# Shaping a minibinder for a leucine-rich repeat protein of Enterococcus hirae

A methionine in a tyrosine-rich loop lies at the centre of the binding site on this target, a BspA family leucine-rich repeat surface protein from Enterococcus hirae. The sequence used may be just one domain of it.

Target sequence: MEGLSQLDTSKVTDMSYMFYGMSSVTSLDVSSFDTSKATNMGYMFRNISSVTSLDVSSFDTSNVKNMGYMFRGMGSVTSLDLSNFDTSKVTTMESMFKNTPLAKLTLGDHFKAVEDTGLSAPKALIE

Starting minibinder, 85 residues: MMKLLGSAKKDDFELKFFADKDDDGNPIYLFYLFTKDGIGLAFLIKDMTEEKKEKIKRAFKDPEFGKKLIEVFIKNKEEIIKLIQ

Co-folded model of the target and the binder:
Amino acid sequence: MEGLSQLDTSKVTDMSYMFYGMSSVTSLDVSSFDTSKATNMGYMFRNISSVTSLDVSSFDTSNVKNMGYMFRGMGSVTSLDLSNFDTSKVTTMESMFKNTPLAKLTLGDHFKAVEDTGLSAPKALIE
Amino acid sequence: MMKLLGSAKKDDFELKFFADKDDDGNPIYLFYLFTKDGIGLAFLIKDMTEEKKEKIKRAFKDPEFGKKLIEVFIKNKEEIIKLIQ
Repeated sequence: MEGLSQLDTSKVTDMSYMFYGMSSVTSLDVSSFDTSKATNMGYMFRNISSVTSLDVSSFDTSNVKNMGYMFRGMGSVTSLDLSNFDTSKVTTMESMFKNTPLAKLTLGDHFKAVEDTGLSAPKALIE
Repeated sequence: MMKLLGSAKKDDFELKFFADKDDDGNPIYLFYLFTKDGIGLAFLIKDMTEEKKEKIKRAFKDPEFGKKLIEVFIKNKEEIIKLIQ
């Protein structure tokens, strides 16, 4: 937790794979991240399977082009709030939510799906 | 599974060099920067060649290389890529 707050992400454009495969991590605090220049978040949280909640409310996704596989394999997350996500520049969301036990997915007015996200839940799970 | 190819430590940080495969089966290579609390940060190495992979593996045998690389990782991700080229 202290280590992540020491990272200056304000100039980072490529955040792909950043937490890929960290399956033993049970808690992840990214509230200190400045994502305003990020263009790629593909695979960012792929297979962080022991985290039960993830708060990305501080993320600015307005410049992001790639969200492919971003949350795939987060096997312990049942609710995800992406109401702050802006997907206007996103070109890929392939399998973004595949292999997640999501029961609730909150999306905002600026979220538009551009392709199959891997979400197989009924529409009632998307709010 | 991820295969460890090299590692180094400096202060409360540990840097690991891993090989893995993406969801399409293509080889990918990553640096993982770990803190004392076990929370890590992964950085995909783009345009990896066998020559660059072997160069990085050999460089990790020098303890001072890994320590200097850890210092660069703390600054930002893009500086790391420049260091290994």

All structures and outcomes here are in silico predictions, reflecting a model's assessment of the interface rather than any measurement.

At the outset, binder strand 4 pairs with the backbone of that methionine, target M18, while strands 2 and 3 reach target Y17 and Y20. Each step mutates the binder and is compared with the working design, the best one so far.

## Step 1: D20Y/L41N/N76D

Predicted affinity decreases, and the model cannot place the binder reliably. Binder D20 on strand 2 had hydrogen-bonded to target Y20, and L41 on strand 4 had packed against target L7, M18 and F19; loop residue N76 had no consistent contact. Polar asparagine plausibly suits that hydrophobic patch poorly, but the three effects cannot be separated.

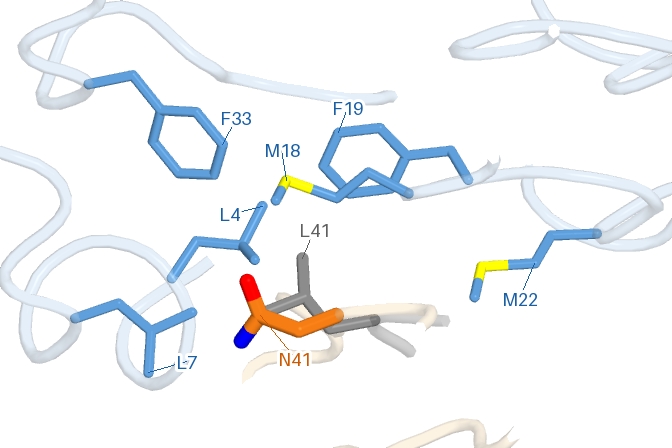
L41N, overlaid on the earlier pose near target L7, M18 and F19, with the old side chain gray, the new one orange and target residues blue. Here and below, any dashes link polar atoms that lie close in one sampled model; a bond that most other predictions lack is treated as absent in the text.

## Step 2: I39Q/L41A/A42G

These strand 4 mutations bring a large increase in predicted affinity. Binder position 39 trades target M1 for L28, stays against L4 and adds a hydrogen bond to the D29 backbone. Binder A41 retains only target F19, and G42 preserves the backbone pairing with target M18.

Elsewhere, binder F13 and F73 reach target Q6 and L7, respectively, and binder Y32 bonds to the target Y17 backbone, while binder D23 leaves target Y43 and Y69. Smaller side chains may let the sheet settle closer, though this step credits no single mutation. All three enter the working design.

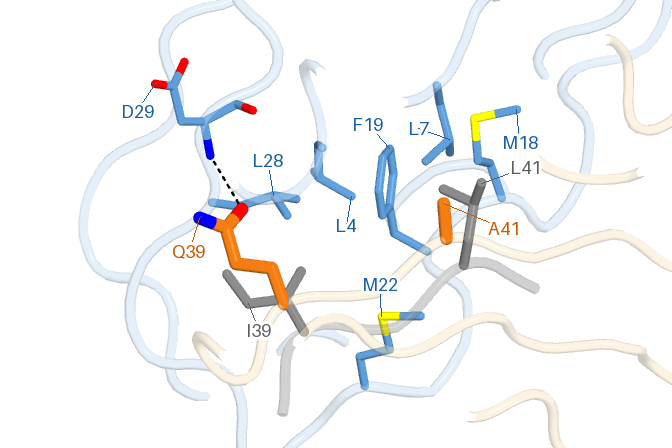
L41A and I39Q with target L4, L7, M18, F19, L28 and D29.

## Step 3: D23N/G40W

Predicted affinity decreases sharply, leaving no dependable pose. Asparagine removes the charge behind the salt bridges from binder loop residue D23 to target R46 and R72. On strand 4, tryptophan may crowd target L4, F19 and M22, which G40 only grazed. Either change could be responsible.

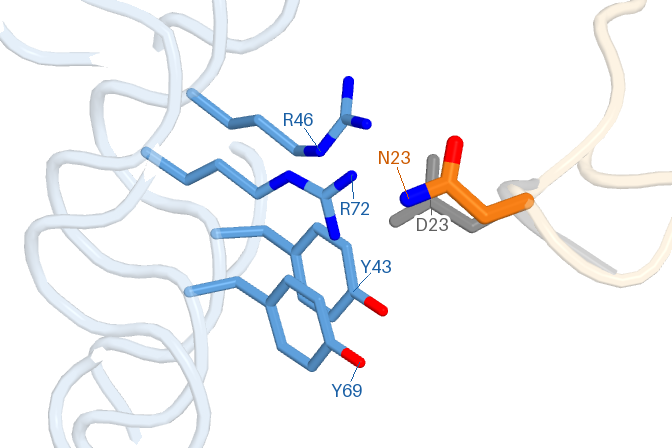
D23N, overlaid on the earlier pose near target R46 and R72.

## Step 4: G42A

Restoring alanine causes a large decrease in predicted affinity, and the binder's position becomes uncertain. Binder G42 had paired with the target M18 backbone. Since alanine made the same bond in the starting design, the preference for glycine may depend on the neighbouring mutations from step 2.

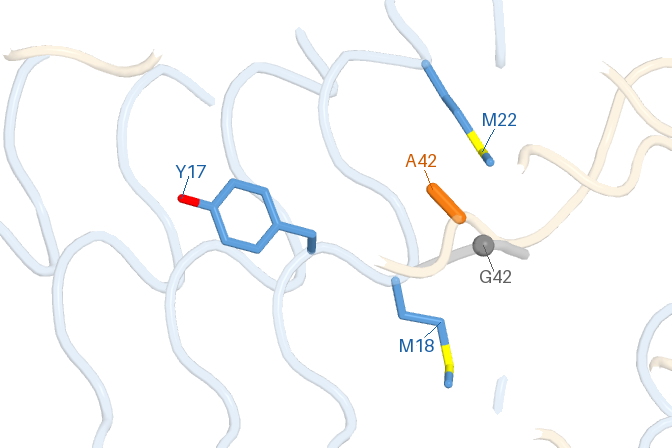
G42A beside target Y17, M18 and M22.

## Step 5: G42N/K77R

The pair decreases predicted affinity. Binder N42 keeps the pairing with target M18, packs against it and bonds to the backbones of target Y17 and Y20, while binder Y32 loses its bonds to those same residues. On helix 3, R77 keeps target V12 but gives up lysine's contacts with target M18 and the D14 backbone.

Asparagine may be displacing Y32. Because it retains a pose where the smaller alanine does not, size alone cannot explain position 42.

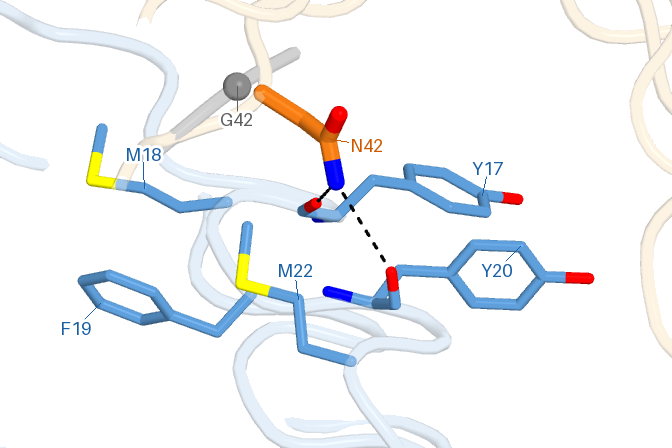
G42N among target Y17, M18, F19 and Y20.

## Step 6: Q39E/G42A

A steep decrease in predicted affinity follows, with no trustworthy pose. Glutamate cannot donate the side-chain hydrogen bond that binder Q39 appears to make to the target D29 backbone. However, G42A alone is similarly costly, so the effect of Q39E remains unknown.

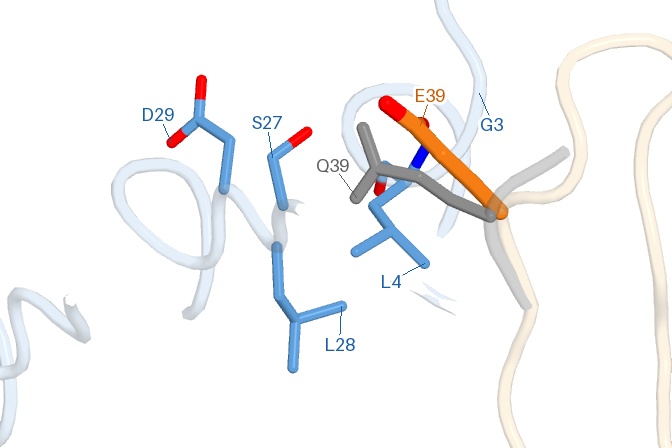
Q39E near target L4, L28 and D29.

## Step 7: D23K/I28Y/A41F

Predicted affinity decreases greatly, and no clear binding mode emerges. Lysine replaces an acid with a positive charge facing target R46 and R72. Aromatic rings also replace binder I28, on strand 3 against target Y20, and A41, against target F19. Both repulsion and crowding are plausible causes.

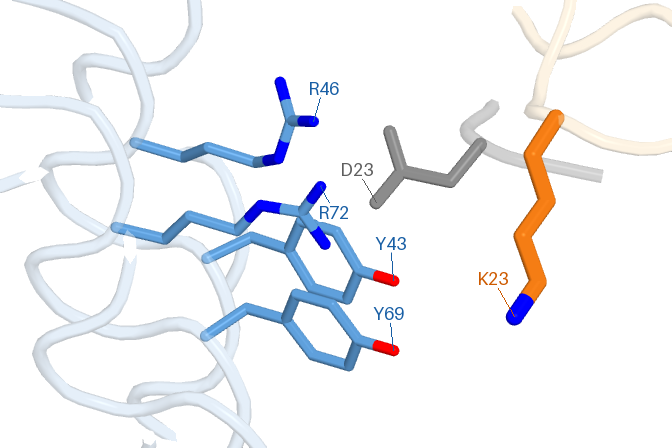
D23K, overlaid on the earlier pose near target R46 and R72.

## Step 8: L44H

This strand 4 mutation decreases predicted affinity. Like leucine, histidine packs on target Y17, and it adds a hydrogen bond to target S16. Binder D22 and D23 gain tyrosine contacts, but binder K77 leaves target M18 and binder E78 loses its bond to the target D14 backbone. The new contacts apparently do not repay the loosening of helix 3.

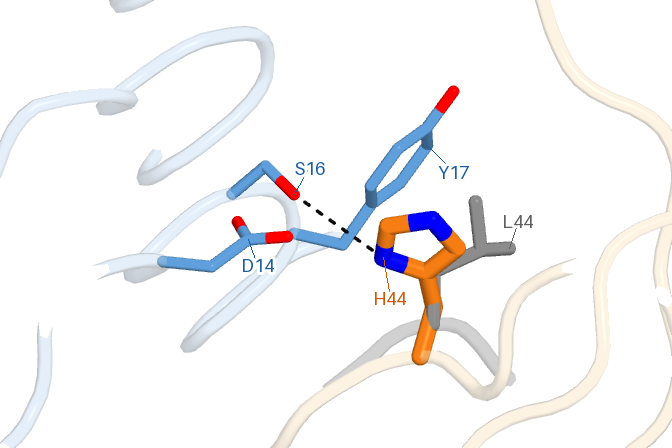
L44H beside target S16 and Y17.

## Step 9: F13L/L44P/K75Q

Together these give a decrease in predicted affinity. On strand 2, binder L13 only brushes target Q6, where phenylalanine had packed. Binder P44 still meets target Y17, and position 75 on helix 2 stays marginal to target D8.

Despite some gains elsewhere, binder I74 loses its backbone bond to target D8, and binder E78 its bonds to target T13. Proline may distort strand 4, but its effect is not isolated.

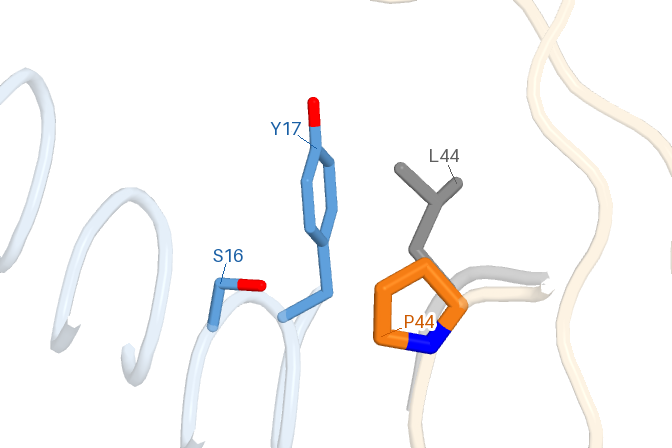
L44P beside target S16 and Y17.

## Step 10: F34S

Predicted affinity decreases markedly, and the model settles on no pose. Binder F34 on strand 3 had packed against target M22. Small, polar serine probably fails to cover that methionine and may also weaken the binder's own core.

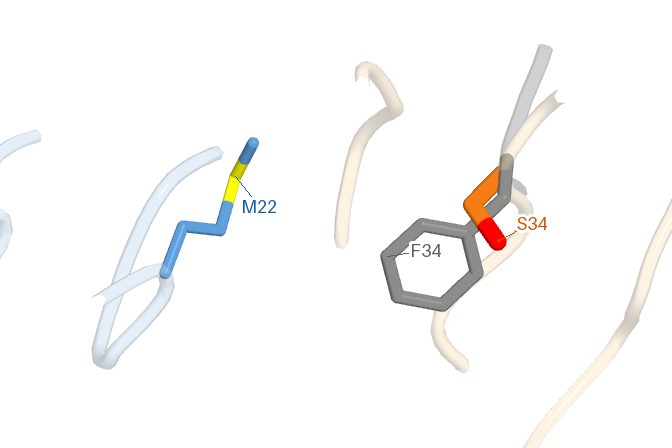
F34S next to target M22.

## Step 11: G42P/E78R

The result is a large decrease in predicted affinity and an unresolved pose. Proline lacks the amide hydrogen used in strand pairing, which likely disrupts the link to target M18. Arginine reverses the charge of binder E78 on helix 3, which had packed on target V12 and T13 and hydrogen-bonded to T13 and D14. Either could account for the result.

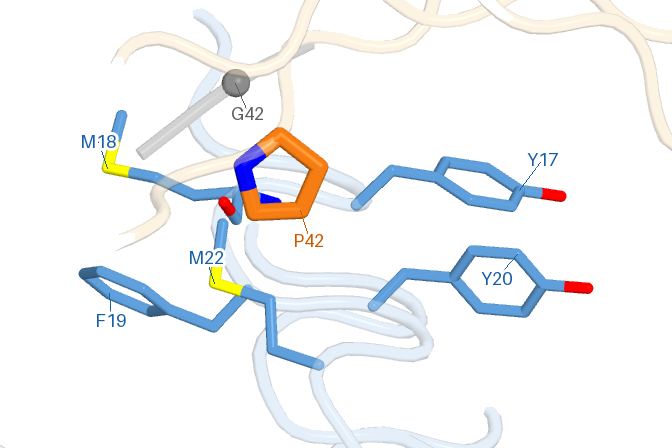
G42P, overlaid on the earlier pose near target Y17, M18 and F19.

## Step 12: D23W/K75Y

Predicted affinity decreases strongly, with no convincing placement. Tryptophan cannot form the salt bridges of binder D23 to target R46 and R72, whereas binder K75 had hardly touched target D8. The lost acid is the likelier cause, consistent with steps 3 and 7, although D23 is never changed alone.

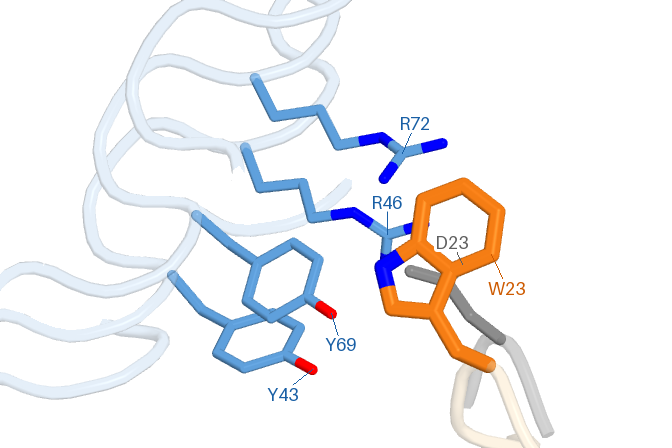
D23W near target R46 and R72.

## Step 13: G40A

Predicted affinity increases. Binder G40 had only skimmed target L4, F19 and M22, whereas alanine packs against M22. A methyl group seems to fill a small hydrophobic gap, one that tryptophan may have overfilled in step 3. The working design takes up G40A.

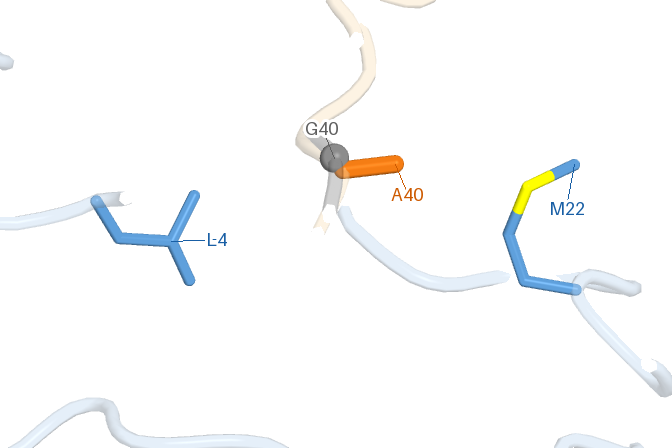
G40A with target L4 and M22.

## Step 14: I74L

Predicted affinity is essentially unchanged. On helix 2, leucine keeps the backbone bond to target D8 and adds packing on target Q6 and L7. The extra contacts bring no evident benefit, and the working design retains isoleucine.

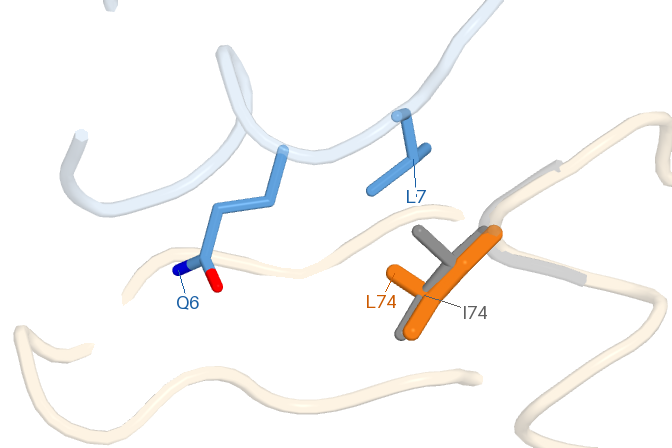
I74L beside target Q6 and L7.

## Step 15: Y32F

Removing this strand 3 hydroxyl decreases predicted affinity. Tyrosine had bonded to the backbones of target Y17 and Y20 and packed on target M22. Phenylalanine packs more widely, on target M18, F19, Y20 and M22, but loses both bonds, and binder M2 leaves target G21. The hydroxyl appears to be worth more than the added packing.

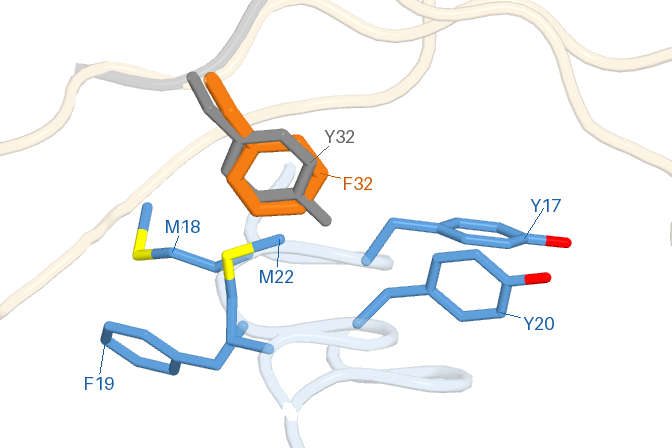
Y32F among target Y17, M18, F19, Y20 and M22.

## Step 16: T35D/K77P

Predicted affinity increases substantially. On strand 3, binder D35 keeps threonine's contact with target G3, and also packs on target L4 and bonds to its backbone. Binder P77 packs on target L7 and V12, giving up lysine's contacts with target M18 and D14. Binder F13 gains target G3, while binder Q39 loses its bond to target D29.

Aspartate may cap the short target helix containing L4, and proline may stiffen the start of binder helix 3 against a hydrophobic patch. Their shares are unknown, and both are kept.

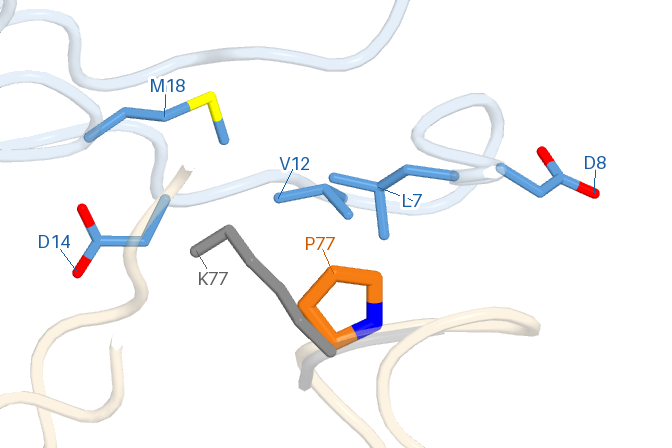
K77P near target L7, V12, D14 and M18.

## The final design

The best design overall carries T35D/I39Q/G40A/L41A/A42G/K77P. Its modelled interface is confident, and its predicted affinity is far above that of the starting design.

Final sequence: MMKLLGSAKKDDFELKFFADKDDDGNPIYLFYLFDKDGQAAGFLIKDMTEEKKEKIKRAFKDPEFGKKLIEVFIKNPEEIIKLIQ

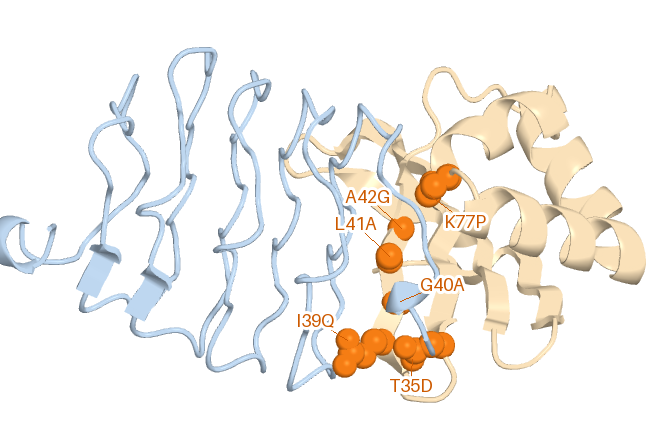
The whole final complex, with the target pale blue, the binder pale orange and side chains that differ from the start as orange spheres.

## What this target wants from a binder

The predictions favor a binder strand that pairs with the target M18 backbone and carries small side chains: glycine at 42, alanine at 40 against target M22, and alanine at 41, which is supported only in combination. Around it, they favor binder Y32 for its bonds to the target backbone, a large hydrophobic residue at 34, and leucine at 44 against target Y17.

At the edges, the evidence comes from combined mutations. It points to an acid at binder position 23 for target R46 and R72, aspartate at 35 and glutamine at 39 near target L4, proline at 77 against target L7 and V12, and glutamate at 78 for target T13 and D14.

The predictions argue against replacing G42, putting bulky rings at 40 or 41, removing the acids at 23 or 78, and trading the Y32 hydroxyl for more packing. Added contacts do not by themselves raise predicted affinity, particularly when they displace existing hydrogen bonds.